The target is YtxJ, a redox-active protein of the bacillithiol system from Membranihabitans, and the binder is a nanobody (VHH) of 124 residues.

Target sequence, possibly one domain of the full protein: MKNIKELQSTEDLDLLIERSKEKPQIIFKHSTSCSISAFVKNRVYKQLKSDSQDLDFNYLDLIQYRNISNLIADRFQVIHESPQIIVVSKGQSIYNASHLDISMDALPVVLEKIS

Starting nanobody: QVQLVESGGGLVQAGGSLKVSCAASGRTSSINVMAWFRQAPGKEREFVSGINRGGITRYADSVKGRFTISRDNTKNTVSLQMDSLKPEDTAVYYCAAVGPGYPVSDDPKLYDYWGQGTQVTVSS

Predicted starting complex, target first:
């Protein structure tokens, strides 16, 4: 994978929101203490590595940065789940999926709707 | 495949009430959000109200306090109770739906399924 940004501060989230005005931003929330989250993360990262799509992917360690996870849930009005993927466009959540429902194959469909 | 069928439209006097309903059939397990949009002649389709399986609702500012959306998840039916109707509420009312993962959105582009519409006419 080229560049996976990591969300570690409120400033990182603010920059993500600003970037979402020009290009959709993918947030992936991962719990480092959860085996389902680890399984899903490995599958997502494998698909990112082999996928030719140019995605703006943003990773959150929600155990280490629980305050950022809480801000995401409040700001985007999305119920917190772990693991969770959220697609943000123009400062708004337009799609989310959690647990074993997370699939990178769904993202082209979502992105096509807003292109 | 999901099909949406609206019913309950008609002519009503200003200040009156009307209830429109939408029934979903087919692969209804693929529906999370059901919503109402409306389109008046010469205007773009606009969001009216929506509701998800969990009961989260959203209303356009122009209808808050006058319209009430409700949903029966067992029958996959959404209804819109419209009270204190005004001539500017005159429009074709469309039912729309989209699957899991999508929010109750005012953006028609996010919705995958659409009904044929039902006419609501409010006379002065």

The site on the target comprises a strand running from Q92 to A97, the helical residues V109, V110, K113 and I114, and the loop residues Q77, V78, D101 and S115. Numbering is sequential along each chain and follows no antibody scheme. All structures and binding effects described here are computed, not measured.

The starting nanobody meets the target through its CDR3 loop, where every mutation below lies. Its G101 forms a backbone-to-backbone hydrogen bond with target N96, its Y102 lies against target Y95, V110 and K113, and its P103 rests on target I94. Further along, binder L110 touches target I94 and K113 and hydrogen-bonds to that lysine through its own backbone. Binder D112 forms a salt bridge with the same lysine.

## Round 1: G101->L

G101->L is predicted to impair binding severely. The glycine holds its backbone against that of target N96, whereas the leucine variant has no reliable placement on the target. A branched, nonpolar side chain may be hard to accommodate so close to the strand, although without a trustworthy structure this is only an inference. The starting design is kept.

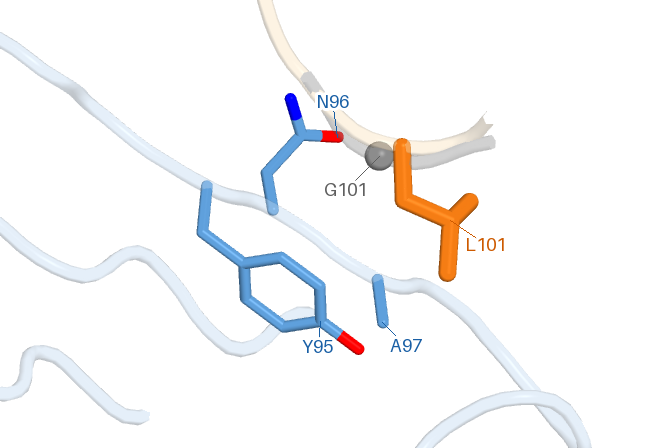
G101->L beside target Y95, N96 and A97, with the old residue in gray, the new side chain in orange and the target's residues in blue. In every panel, a dashed line is a polar contact in that particular model; the text follows the consensus of the predictions, so the two can differ.

## Round 2: G101->S/L110->W

With G101->S/L110->W, the modelled interaction gets much weaker. The original residues link the binder to target N96, I94 and K113, and once both are replaced the arrangement of the complex becomes uncertain. Serine restricts the backbone more than glycine does, and tryptophan needs much more room than leucine. Either could be responsible, and neither is carried forward.

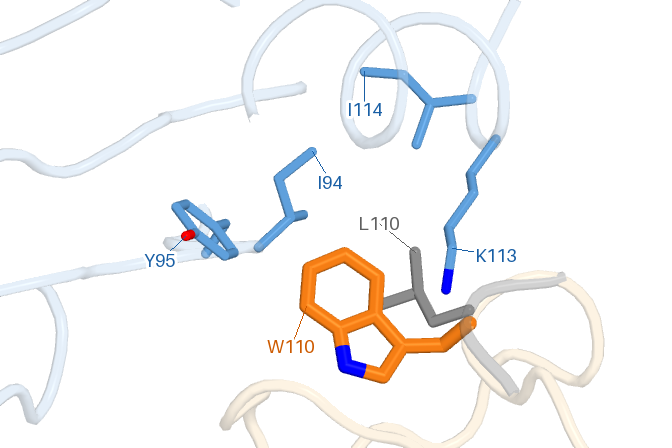
L110->W near target I94, Y95, K113 and I114, with the variant superimposed on the earlier design's pose.

## Round 3: G101->R

G101->R underperforms the starting design in silico by a wide margin and is dropped. No dependable binding geometry emerges, so the fate of the backbone bond to target N96 cannot be read. Arginine is charged and leucine is not, yet they fare alike, which suggests that shape or loop conformation matters here more than hydrophobicity alone.

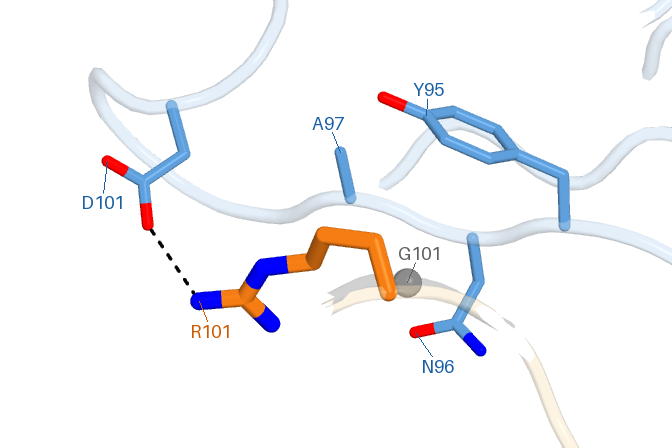
G101->R with target Y95, N96, A97 and D101.

## Round 4: D112->G

D112->G is predicted to impair binding greatly, so the starting design stays. Glycine removes the carboxylate that pairs with target K113, and the variant cannot be positioned with confidence. Losing the salt bridge is a plausible cause, though the extra flexibility of glycine could also unsettle the loop.

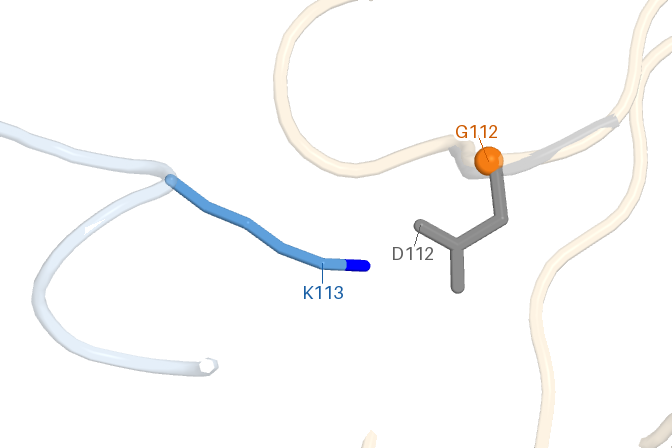
D112->G and target K113, with the variant overlaid on the earlier design's pose.

## Round 5: Y102->W

The modelled interaction gets far weaker with Y102->W, and the mutation is discarded. The tyrosine spans two parts of the target, touching Y95 on the strand and V110 and K113 on the helix. With tryptophan, no convincing complex is found. Its larger double ring may fit poorly between strand and helix, a reminder that exchanging one aromatic residue for another can be a substantial change.

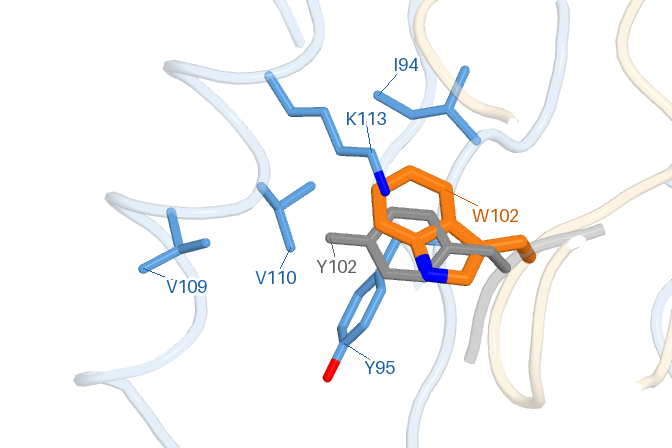
Y102->W among target I94, Y95, V109, V110 and K113.

## Round 6: K109->R

K109->R outperforms the starting design in silico. The lysine only grazes target K113 and I114, while the arginine lies against I114 and donates a hydrogen bond to its backbone.

Both side chains are positive, so the gain probably comes from geometry. Arginine reaches further and ends in a flat guanidinium group, which is well suited to meeting backbone carbonyls exposed at the end of a helix. This variant becomes the best design so far.

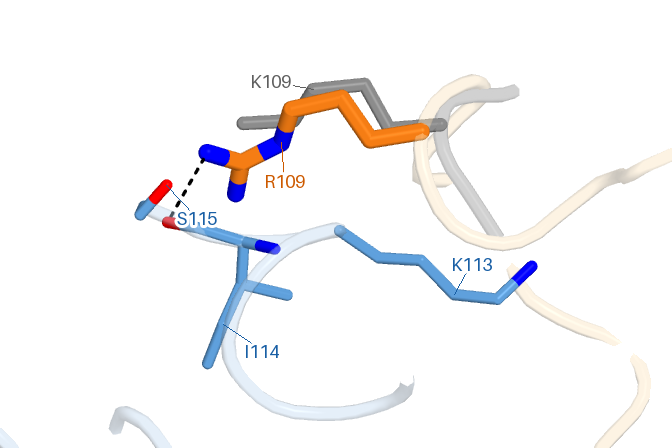
K109->R next to target K113, I114 and S115.

## Round 7: P103->I/L110->D

Against the best design so far, P103->I/L110->D is predicted to impair binding sharply. Both original residues rest on target I94, and the leucine also engages target K113. The double mutant has no well-defined position on the target.

Aspartate brings a charge to a hydrophobic contact, while removing proline frees the loop's backbone. Their effects cannot be separated here, and both mutations are set aside.

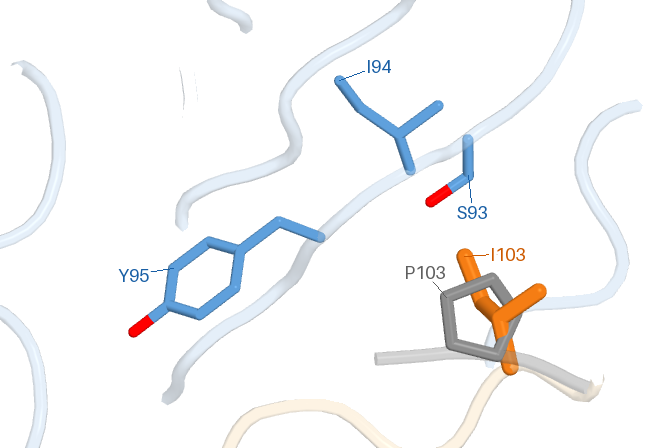
P103->I by target S93, I94 and Y95, with the variant placed on the earlier design's pose.

## Round 8: P100->K

With P100->K, the modelled interaction gets stronger. The proline makes only glancing contact with target Y95, whereas the lysine forms a salt bridge with D101 in a target loop. A long, positive side chain appears to turn a little-used position into a partner for an acidic residue, at small cost in existing contacts. The best design so far now carries K100 and R109.

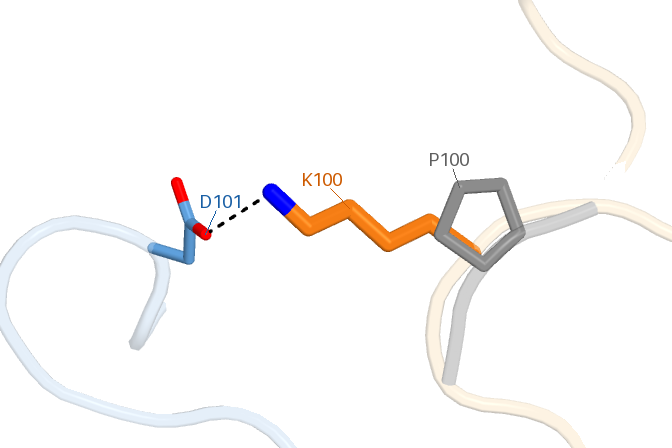
P100->K and target D101.

## Round 9: G101->I

G101->I falls far short of the best design so far in silico and is not kept. The glycine's backbone pairing with target N96 gives way to a complex too uncertain to interpret. Isoleucine branches right beside the main chain and may hinder that pairing. Like leucine and arginine, it seems to disturb this position without supplying a compensating interaction.

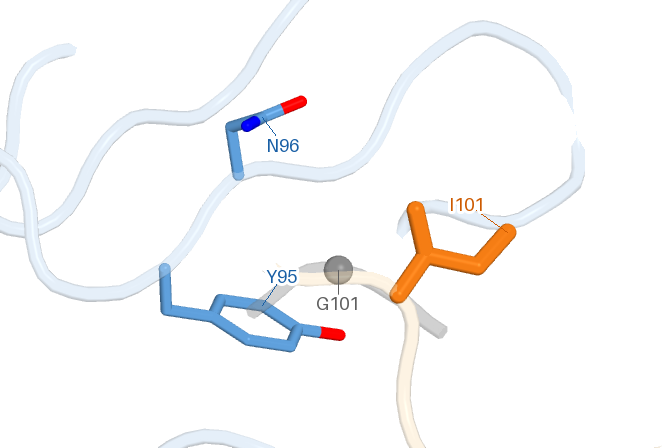
G101->I near target Y95 and N96, with the variant superimposed on the earlier design's pose.

## Round 10: D112->I

D112->I is predicted to impair binding heavily, and the aspartate is retained. Isoleucine cannot form the salt bridge with target K113, and the nanobody again lacks a reliable placement. Flexible glycine and bulky isoleucine give the same result at this position, which points to what they have in common: the loss of the negative charge.

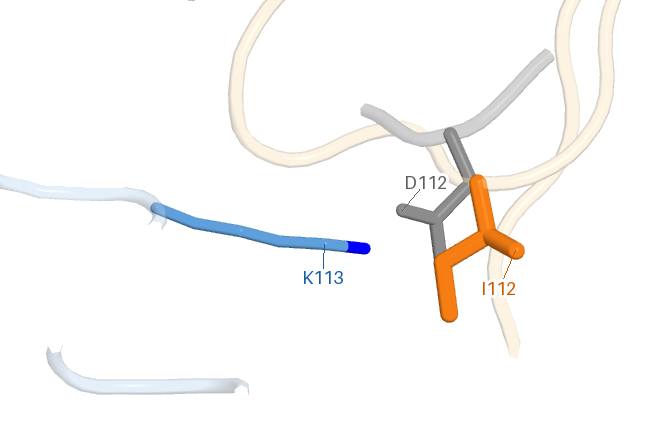
D112->I and target K113.

## Round 11: L110->I

The modelled interaction gets weaker with L110->I. The isoleucine keeps both the backbone hydrogen bond to target K113 and the packing against it, but no longer touches target I94. Leucine and isoleucine have the same atoms and differ in where they branch, so the loss likely reflects shape, with leucine's more distant fork better placed to reach the strand. Leucine stays.

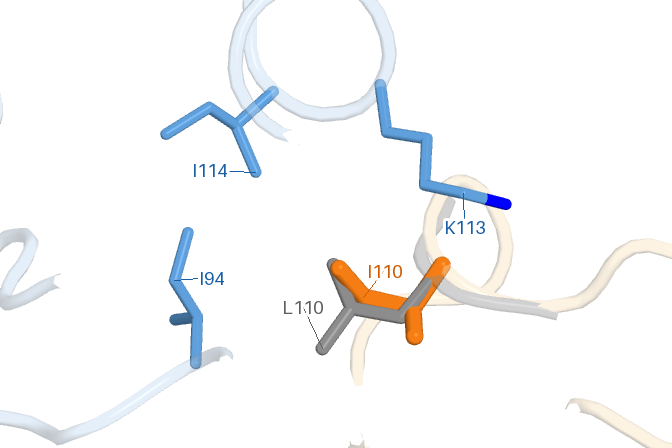
L110->I with target I94, K113 and I114.

## Round 12: K100->L/L110->I

K100->L/L110->I greatly underperforms the best design so far in silico and is rejected. At binder position 100, the salt bridge with target D101 is replaced by a faint touch on target Y95. At position 110, the backbone hydrogen bond to target K113 survives, but packing on both I94 and K113 is gone.

The drop is larger than with L110->I alone on the same background. That comparison suggests K100->L adds a cost of its own, probably through the missing salt bridge.

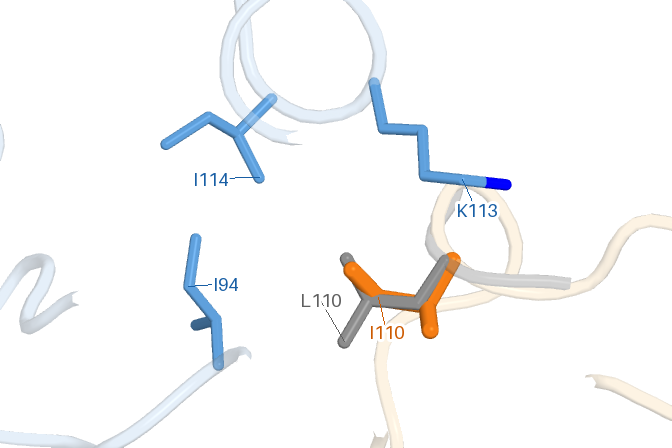
The L110->I mutation of this pair, beside target I94, K113 and I114.

## Round 13: L110->V

L110->V is predicted to impair binding severely, leaving the best design so far unchanged. Valine preserves the backbone hydrogen bond to target K113 but loses the packing against I94 and K113, presumably because it is too short. Across leucine, isoleucine and valine, predicted binding declines as side-chain contact shrinks, even though the backbone bond persists.

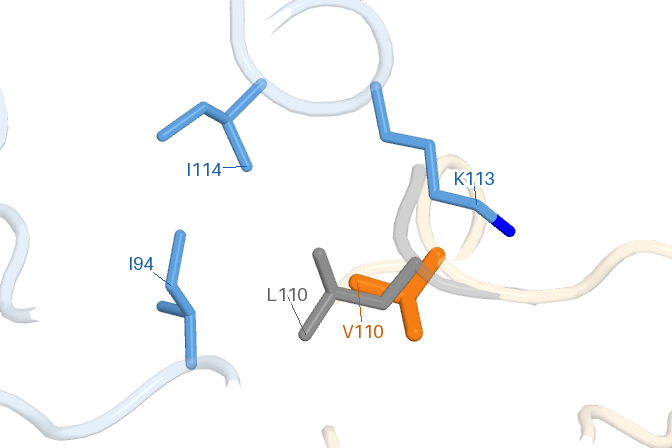
L110->V with target I94, K113 and I114.

## Round 14: G101->H/P103->N

G101->H/P103->N is predicted to improve binding. The histidine keeps the backbone pairing with target N96, adds a hydrogen bond to that residue's backbone, and lies against target Y95, A97 and D101. Where proline simply rested on target I94, the asparagine touches both S93 and I94 and hydrogen-bonds to S93, to its backbone and to N96.

Binder N103 also pairs backbone to backbone with target I94. Proline lacks an amide hydrogen, so replacing it can open up this kind of strand-like bonding. Elsewhere, binder R109 gains a hydrogen bond to the backbone of target S115, and binder L110 gains contact with target I114.

Position 101 can therefore hold a side chain after all. A flat, polar ring may suit the strand better than the earlier replacements, or N103 may shift the loop to make room. Neither mutation is tested alone, so the credit belongs to the pair, and both join the best design so far.

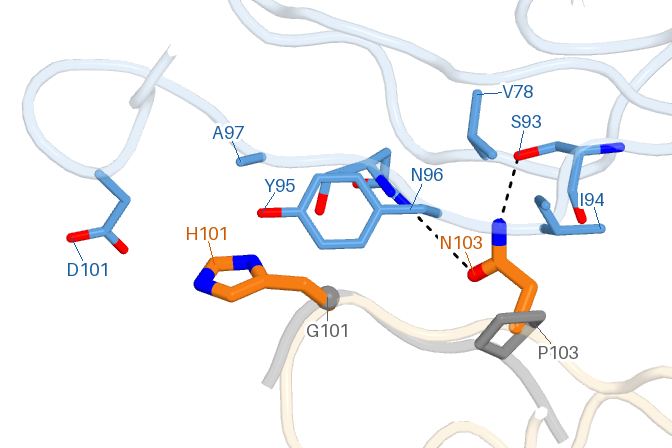
G101->H/P103->N among target V78, S93, I94, Y95, N96, A97 and D101.

## Round 15: R109->D

With R109->D, the modelled interaction gets weaker. Arginine's hydrogen bonds to the backbones of target I114 and S115 disappear, along with its packing on I114, and the aspartate merely brushes target K113. Binder L110 also loses its contact with I114. A short, negative side chain cannot donate hydrogen bonds to backbone carbonyls, which plausibly explains the decline. R109 is kept.

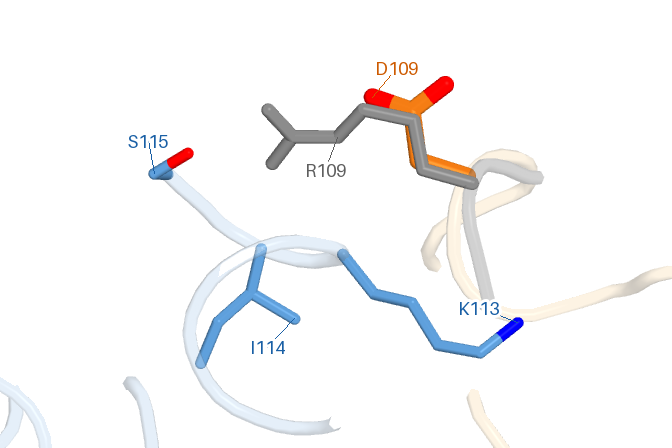
R109->D next to target K113, I114 and S115.

## Round 16: H101->S/Y102->W

H101->S/Y102->W underperforms in silico by a large margin and is not adopted. The histidine and tyrosine together engage target Y95, N96, A97, D101, V110 and K113, and without them no trustworthy complex emerges. Y102->W is damaging on its own in round 5 and may be enough to explain this result. Serine also gives up the histidine ring, but its share of the loss is unknown.

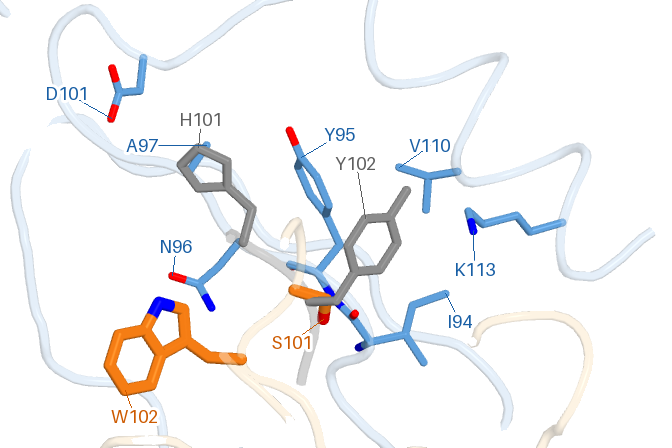
H101->S/Y102->W near target I94, Y95, N96, A97, D101, V110 and K113, with the variant overlaid on the earlier design's pose.

## The final design

The best design overall comes from round 14 and carries P100->K/G101->H/P103->N/K109->R. It far outperforms the starting nanobody in silico, and its interface is predicted with confidence.

Final sequence: QVQLVESGGGLVQAGGSLKVSCAASGRTSSINVMAWFRQAPGKEREFVSGINRGGITRYADSVKGRFTISRDNTKNTVSLQMDSLKPEDTAVYYCAAVGKHYNVSDDPRLYDYWGQGTQVTVSS

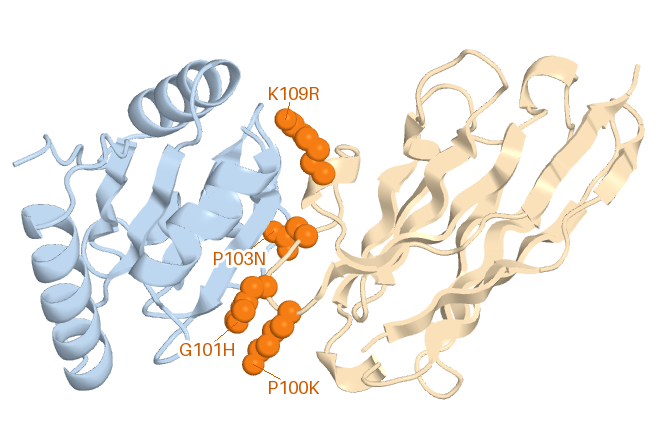
The whole final complex, with the target in pale blue, the binder in pale orange and the side chains that differ from the start as orange spheres.

## What this target wants from a binder

Along the target's strand, the predictions favor a CDR3 that pairs its backbone with I94 and N96 and adds polar side chains able to both pack and hydrogen-bond, as binder H101 and N103 do together. Between them, tyrosine at 102 links strand and helix. Leucine at 110 makes a second such link, reaching target I94, K113 and I114.

Around these contacts, the predictions favor lysine at binder position 100 for target D101, aspartate at 112 for target K113, and arginine at 109 as a long hydrogen-bond donor to the backbones of target I114 and S115.

They disfavor tryptophan at binder position 102, beta-branched residues at 110, aspartate at 109 and removal of the charge at 100 or 112. Leucine, isoleucine and arginine at 101 are also predicted to impair binding, at least while proline occupies 103, so H101 and N103 are best carried as a pair.